# Minibinder substitutions against a DUF1893 domain-containing protein

The target is a DUF1893 domain-containing protein from a Spirochaetales bacterium.

Target sequence: MKHYTNPLPEGITLAAFDDNGQQIFASGGKWLHPLFALEEFLSTYEGPRENLAAHDTAAGKAAAILMARMGIKQAHIDLVSDLAASVYEAHGIELSWGQRIERLACKTEELLSTMDDEDQMYQMLKERATAAKARAEEELTSKAQ

Starting binder sequence: MKKEIERYGSVELETEIEKDGDKVKVTVRAYDYRKGEAYETEVVFPGLKDIELVEVYVDSVKEDIRSFAGDYKKGELF

Here is the predicted structure of the unmutated complex.
Amino acid sequence: MKHYTNPLPEGITLAAFDDNGQQIFASGGKWLHPLFALEEFLSTYEGPRENLAAHDTAAGKAAAILMARMGIKQAHIDLVSDLAASVYEAHGIELSWGQRIERLACKTEELLSTMDDEDQMYQMLKERATAAKARAEEELTSKAQ
Amino acid sequence: MKKEIERYGSVELETEIEKDGDKVKVTVRAYDYRKGEAYETEVVFPGLKDIELVEVYVDSVKEDIRSFAGDYKKGELF
Repeated sequence: MKHYTNPLPEGITLAAFDDNGQQIFASGGKWLHPLFALEEFLSTYEGPRENLAAHDTAAGKAAAILMARMGIKQAHIDLVSDLAASVYEAHGIELSWGQRIERLACKTEELLSTMDDEDQMYQMLKERATAAKARAEEELTSKAQ
Repeated sequence: MKKEIERYGSVELETEIEKDGDKVKVTVRAYDYRKGEAYETEVVFPGLKDIELVEVYVDSVKEDIRSFAGDYKKGELF
């Protein structure tokens, strides 16, 4: 049995593991935020990257593009879309899943279905996630004032 | 059975959670009245042990929709 396919701990939506099966990252965030947090974590990670594994609760094409860009080699996804699975396959990422559906019910999945350039996809995803985070911070500041 | 209707800028989001025996069905309907776009989907989770997955899925869809409605300031509708 693969260590990264074990059920996620309560409150955790994304976890990453090294070659020895040690959890090196965990997040309880939602949408794309945990994936960008993982990306930031990996930017200073000094361990081996040859066999990184990830377990995500739900993954569409966006999540798969981000994992491929981070060099994830193995993924277990509790709810995966066909679009995501195609990306995992194209990048040679070993995929297992709990449930599989044609498409996630979100606008990001629809937008990416019409794109081919993965660098453009990444930039768009990064911009939207950054804007969403900034907007949440503005809302908190406005309430305080 | 739980039904929620929420608004994020120009987007109306309806989520409905129905239990049918051991199955949980989630229906998500989103309508963006400024862009004239609509989305609808269903996901069936085979068993009550998947309730955490249902909640994460619904929350992620809401955050995604919010990211596209966020071009408008809080409280602005047009």

All structures here are predicted, and the binding outcomes are computed from them rather than measured.

## Isoleucine in place of Val28, lysine in place of Ser67, isoleucine in place of Phe68

Predicted binding is greatly reduced relative to the starting binder, which serves as the reference. There, strand residue Val28 only grazes target Ala105. On the binder's helix, Ser67 rests against target Trp31, and Phe68 lies against target Lys107, Thr108, Leu111 and Arg128. A long lysine and the loss of a broad ring could each disturb this fit, but the variant has no reliable pose to show how.

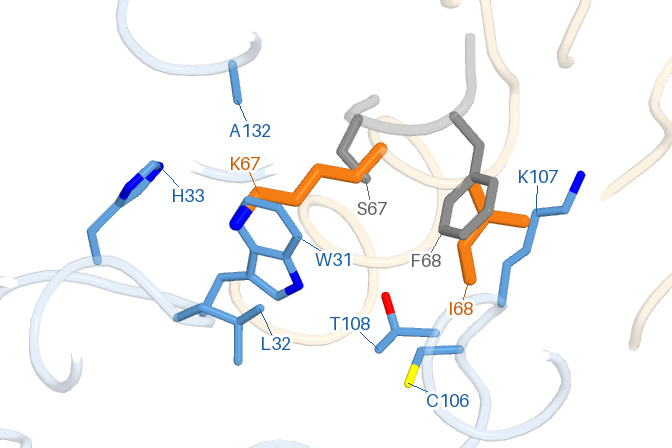
Lysine in place of Ser67 and isoleucine in place of Phe68 near target Trp31, Lys107 and Thr108, with old side chains gray, new ones orange and target residues blue. These views use one predicted model apiece and draw its polar contacts as dashes; the discussion ignores those that don't recur across predictions.

## Methionine in place of Val56, leucine in place of Asp59, aspartate in place of Ser67

These helix substitutions are predicted to weaken binding. In the reference, Val56 meets target Thr13 and Thr57, while Asp59 brushes target Lys30. The variant cannot be placed with confidence. Like the previous one, it puts a charge beside target Trp31, which may be costly, although neither isolates position 67.

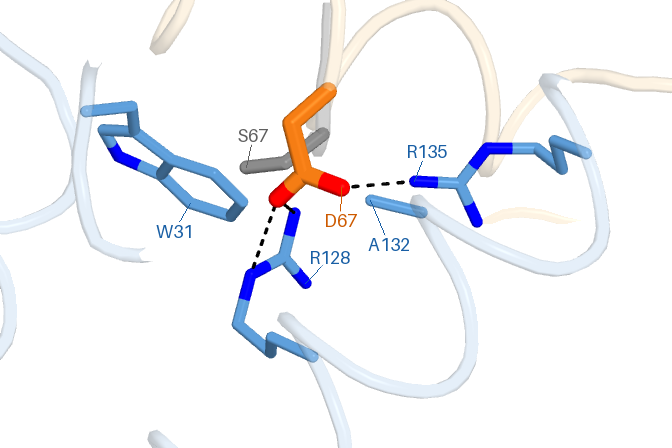
Aspartate in place of Ser67, with target Trp31, Arg128 and Arg135.

## Serine in place of Lys73

Predicted binding is essentially unchanged. Neither side chain at this binder loop position makes lasting contact with the target. Elsewhere, binder Pro46 leaves target Gln99 at no evident cost, and the reference stands.

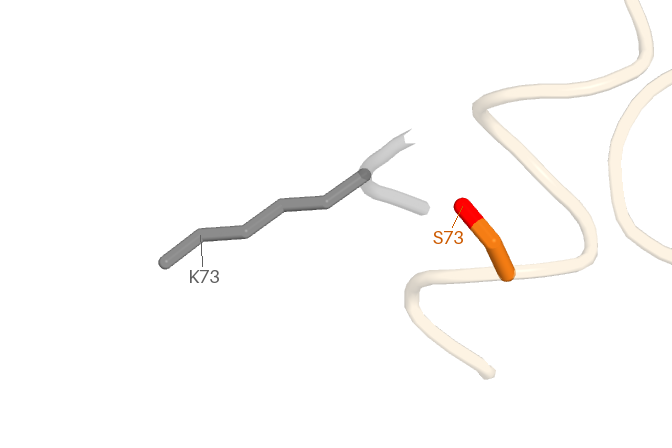
Serine in place of Lys73, with no target residue close enough to draw.

## Tyrosine in place of Phe68

Predicted affinity holds steady. Tyrosine adds a hydroxyl to the ring on the binder's helix and retains only target Lys107 among phenylalanine's partners. Binder Ile65 also loses target Lys107. These lost contacts might suggest a penalty, so they do not explain the level result.

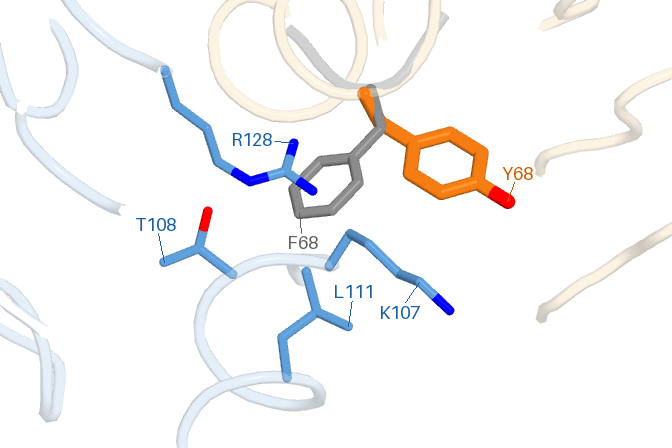
Tyrosine in place of Phe68, with target Lys107, Thr108, Leu111 and Arg128.

## Glutamate in place of Asp32, valine in place of Glu37, aspartate in place of Ser60

This variant is predicted to bind far more weakly. Strand residues Asp32 and Glu37 have no steady target partners, whereas helix residue Ser60 sits against target Trp31 and hydrogen-bonds to its backbone. Pressing a carboxylate into that spot is a plausible cause, but the substitutions come together and yield no trustworthy pose.

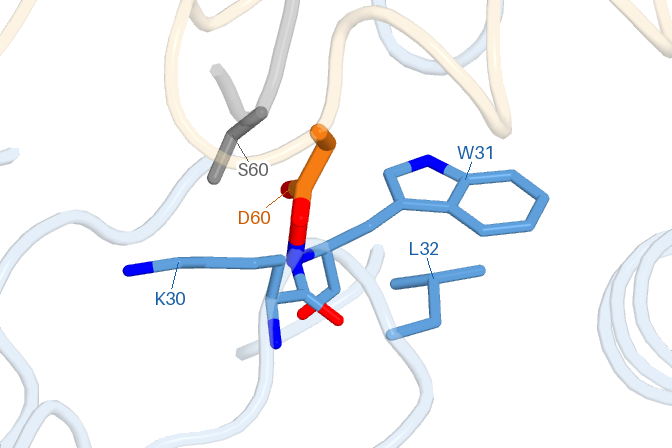
Aspartate in place of Ser60, with target Lys30, Trp31 and Leu32.

## Threonine in place of Val56

Predicted binding stays about level. Threonine keeps this helix position against target Thr57 but loses target Thr13. It has valine's branched shape with a hydroxyl replacing one methyl, so the site appears to tolerate some polarity at similar size.

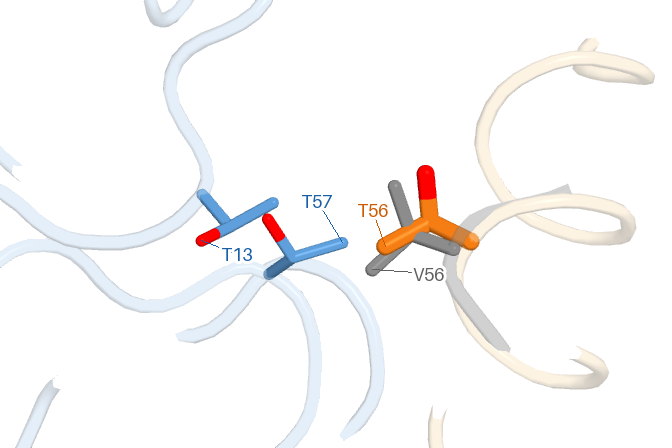
Threonine in place of Val56, with target Thr13 and Thr57.

## Isoleucine in place of Glu52

The substitution is computed to be neutral. Glu52, on the binder's helix, only skims target Glu10, and isoleucine finds no steady partner. Removing an acid near another acid brings no evident gain, perhaps because they hardly meet. Binder Arg66 also loses its salt bridge to target Glu139.

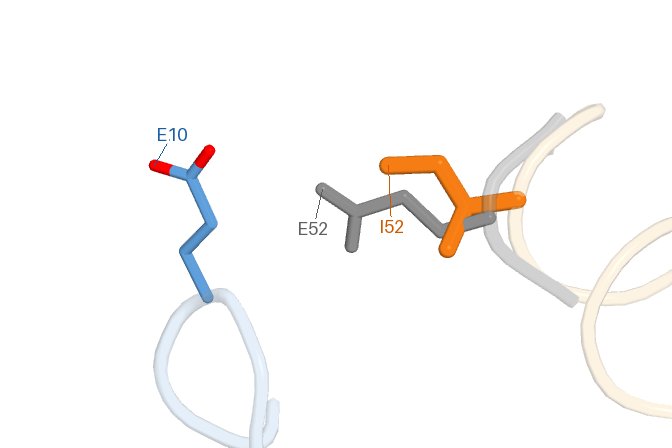
Isoleucine in place of Glu52, with target Glu10.

## Valine in place of Asp20, leucine in place of Phe45, serine in place of Tyr72

Predicted affinity is about the same. Binder positions 20, in a strand, and 72, in a loop, make no steady target contact before or after. Strand residue Phe45 lies against target Leu79, and leucine keeps that contact while adding target Ile101. This greasy patch seems to accept a nonpolar side chain without a ring.

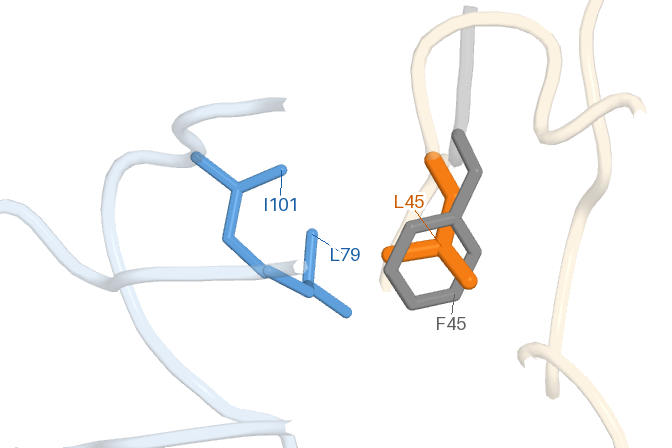
Leucine in place of Phe45, with target Leu79 and Ile101.

## Lysine in place of Glu37, serine in place of Asp59, glycine in place of Ser60

Together these leave predicted binding unchanged. Binder position 37 still has no target partner, and position 59 still just brushes target Lys30. Glycine gives up Ser60's hydrogen bond and most of its contact with target Trp31. That bond therefore looks dispensable, and smallness may matter more at this point on the helix.

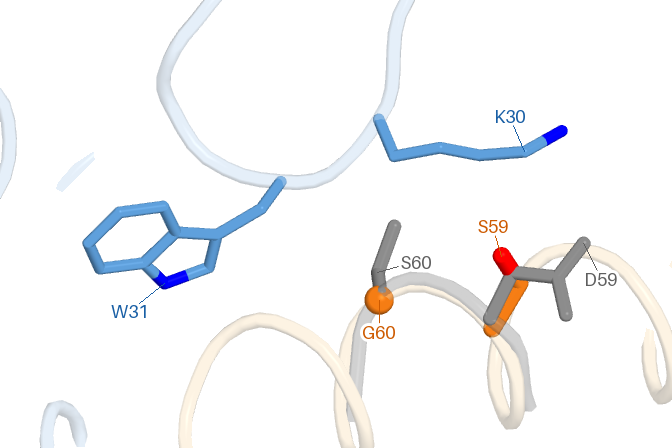
Serine in place of Asp59 and glycine in place of Ser60, with target Lys30 and Trp31.

## Phenylalanine in place of Tyr39

Predicted binding is neither improved nor reduced. Tyr39, on the binder's fourth strand, rests on target Lys107, and phenylalanine also reaches target Cys106 and Glu110. The ring alone seems sufficient in this reference, and the wider contact brings no clear benefit.

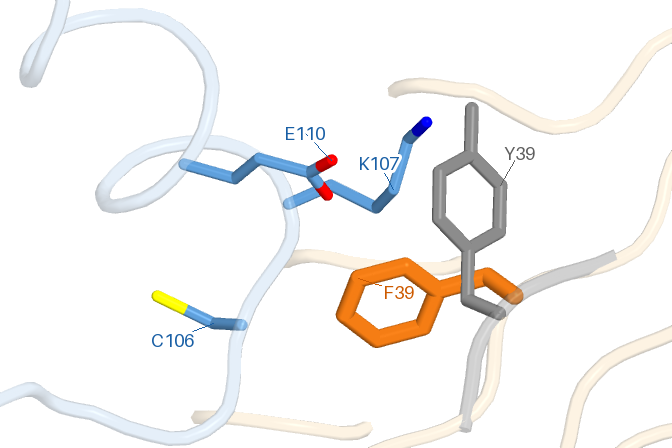
Phenylalanine in place of Tyr39, with target Cys106, Lys107 and Glu110.

## Tyrosine in place of Ser60, serine in place of Glu63, glutamine in place of Asp64

Predicted affinity decreases sharply, and no dependable pose emerges. All three helix residues contact target Trp31 in the reference. Glu63 also hydrogen-bonds to target His33, while Asp64 hydrogen-bonds to target Trp31 and Thr108 and to the backbone of target Lys107 and Thr108.

A short carboxylate is well suited to gathering such donors, and the longer, neutral glutamine may miss them. Tyrosine may also crowd position 60. Their separate effects remain unknown.

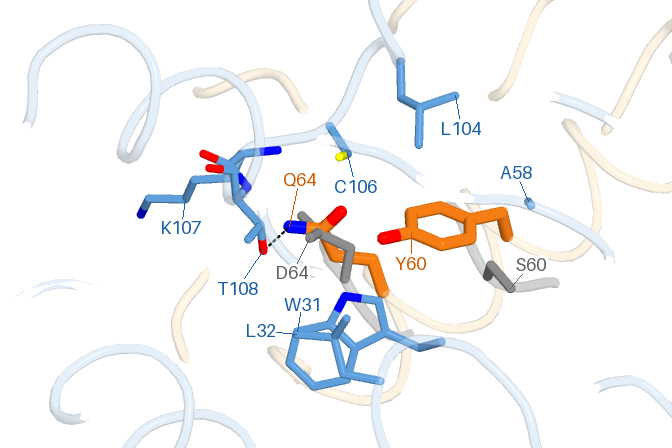
Tyrosine in place of Ser60 and glutamine in place of Asp64, with target Trp31, Lys107 and Thr108.

## Lysine in place of Glu37, glutamine in place of Val43, lysine in place of Arg66

Predicted binding is improved, and this variant becomes the reference with all three substitutions. On the fourth strand, Val43 rests on target Ile101. Glutamine instead lies against target Ala105 and hydrogen-bonds to the backbone of target Arg103 and Ala105. Its amide can both donate and accept, which suits exposed loop backbone. Binder Tyr39 and Thr41 gain hydrogen bonds to the backbone of target Lys107 and Ala105, respectively.

On the helix, Lys66 keeps Arg66's backbone hydrogen bond to target Arg135. It sheds both the close like-charge pairing with that residue and the salt bridge to target Glu139. Binder Lys37 has no steady target contact. The new strand bonds are a likely explanation, though no substitution can take sole credit.

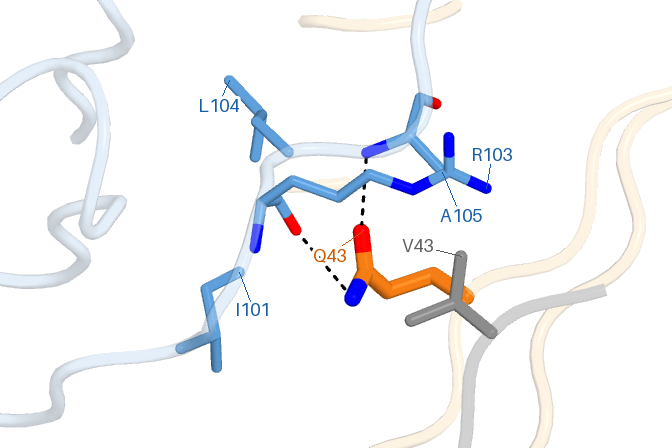
Glutamine in place of Val43, with target Ile101, Arg103 and Ala105.

## Methionine in place of Tyr8, serine in place of Gly9, arginine in place of Gln43

The combination is computed to be unfavorable against the new reference. Strand residue Tyr8 hydrogen-bonds to target Arg135, whereas methionine merely grazes target Glu139. The adjacent binder loop position loses its faint contact with target Glu139.

Arg43 keeps the hydrogen bond to the backbone of target Arg103 but loses the one to target Ala105, and brings positive charges close together. Binder Tyr39 and Thr41 lose their bonds to the target backbone too. Repulsion and lost hydrogen bonds may both contribute.

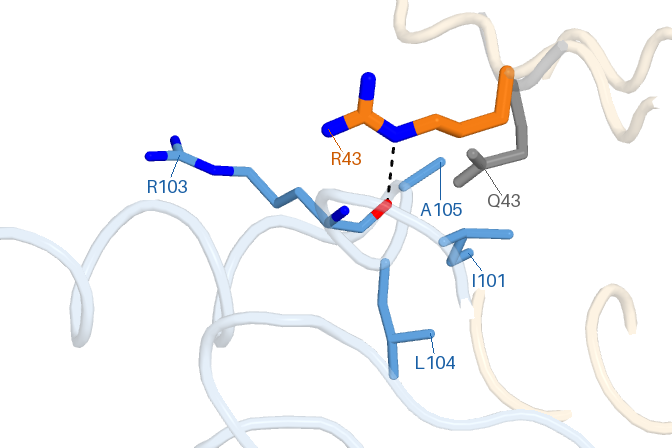
Arginine in place of Gln43, with target Arg103 and Ala105.

## Tyrosine in place of Phe45

The variant is predicted to bind more weakly. The ring on the binder's strand trades target Leu79 for Ile101, and new helix contacts elsewhere do not compensate. Since leucine was tolerated here in the earlier background, the likely difficulty is fitting a polar hydroxyl against a nonpolar patch.

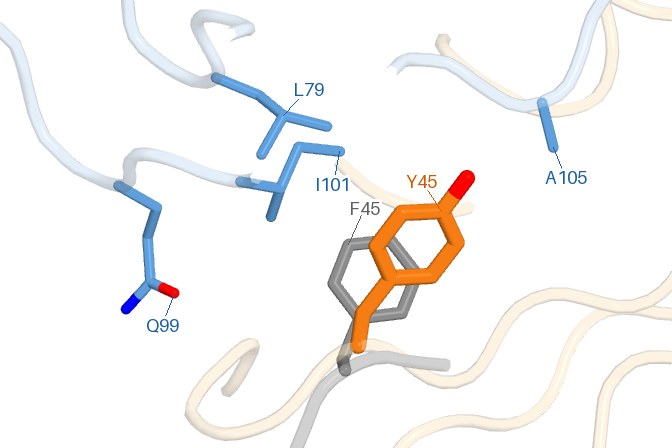
Tyrosine in place of Phe45, with target Leu79 and Ile101.

## Serine in place of Lys73, with Lys37, Gln43 and Lys66 present

Predicted affinity increases greatly, and Ser73 joins the reference. This loop position again has no steady target contact. Elsewhere, binder Lys49 gains contact with target Gln99, and binder Asp64 packs less against target Thr108. Those shifts do not explain so large a gain. Because the same substitution was neutral in the starting binder, any benefit appears indirect and dependent on background.

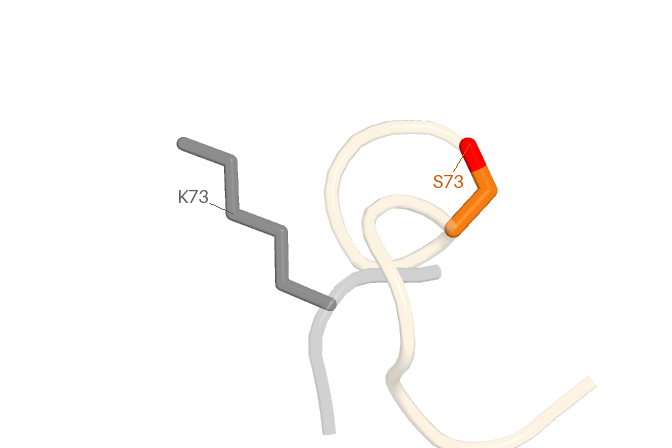
Serine in place of Lys73, with no target residue near enough to show.

## Arginine in place of Asp59

This helix substitution is predicted to weaken binding. In the current reference, Asp59 forms a salt bridge with target Lys30, whereas arginine only skims target Thr13, Lys30 and Thr57. The backbones of binder Lys66 and Ser67 also lose hydrogen bonds to target Arg135. Charge reversal probably contributes, as neutral serine was tolerated in an earlier combination, before this bridge formed.

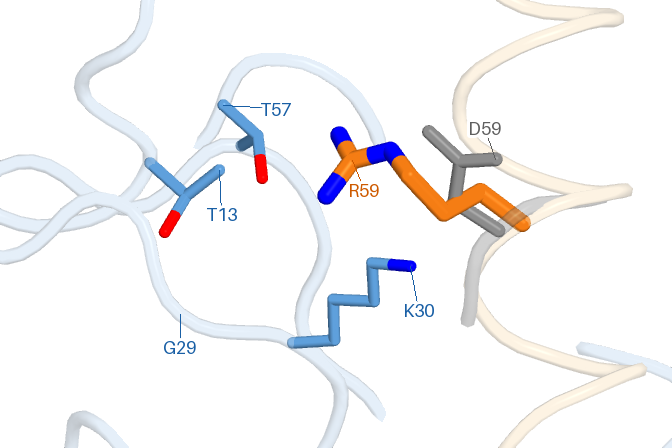
Arginine in place of Asp59, with target Thr13, Lys30 and Thr57.

## What the target wants from a binder

The best design carries lysine in place of Glu37, glutamine in place of Val43, lysine in place of Arg66 and serine in place of Lys73. Its interface is modelled confidently, and it is predicted to bind far more tightly than the starting binder.

Final binder sequence: MKKEIERYGSVELETEIEKDGDKVKVTVRAYDYRKGKAYETEQVFPGLKDIELVEVYVDSVKEDIKSFAGDYSKGELF

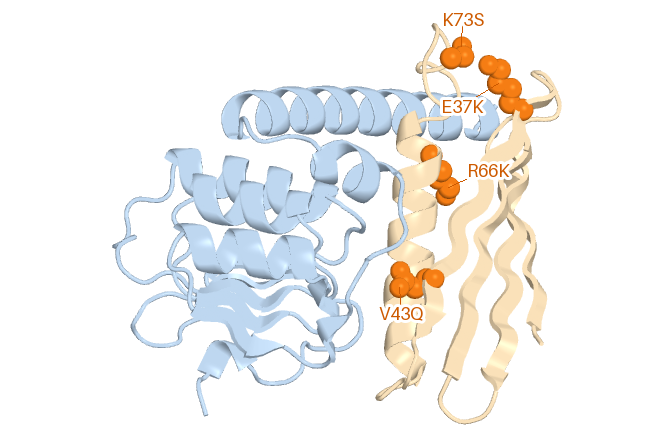
The final complex, with the target pale blue, the binder pale orange and side chains that differ from the start as orange spheres.

The predictions favor a binder that hydrogen-bonds to the target's loop from Arg103 to Thr108, using a neutral amide at position 43, tyrosines at 39 and 57, and aspartate at 64. They also favor a nonpolar side chain at binder position 45 against target Leu79 and Ile101, and an aromatic ring at 68 against target Lys107.

Small, uncharged residues appear to suit binder positions 60 and 67 beside target Trp31. Acids complement the target's positive charges, with binder Asp59, Asp71 and Glu76 pairing with target Lys30, Arg135 and Arg128, respectively. Serine is favored at binder position 73 in the final background, for reasons that remain unclear.

The predictions argue against tyrosine at binder position 45 and arginine at 59. More tentatively, since these come from combined substitutions, they disfavor arginine at 43, bulk or charge at 60 and 67, and replacing Asp64.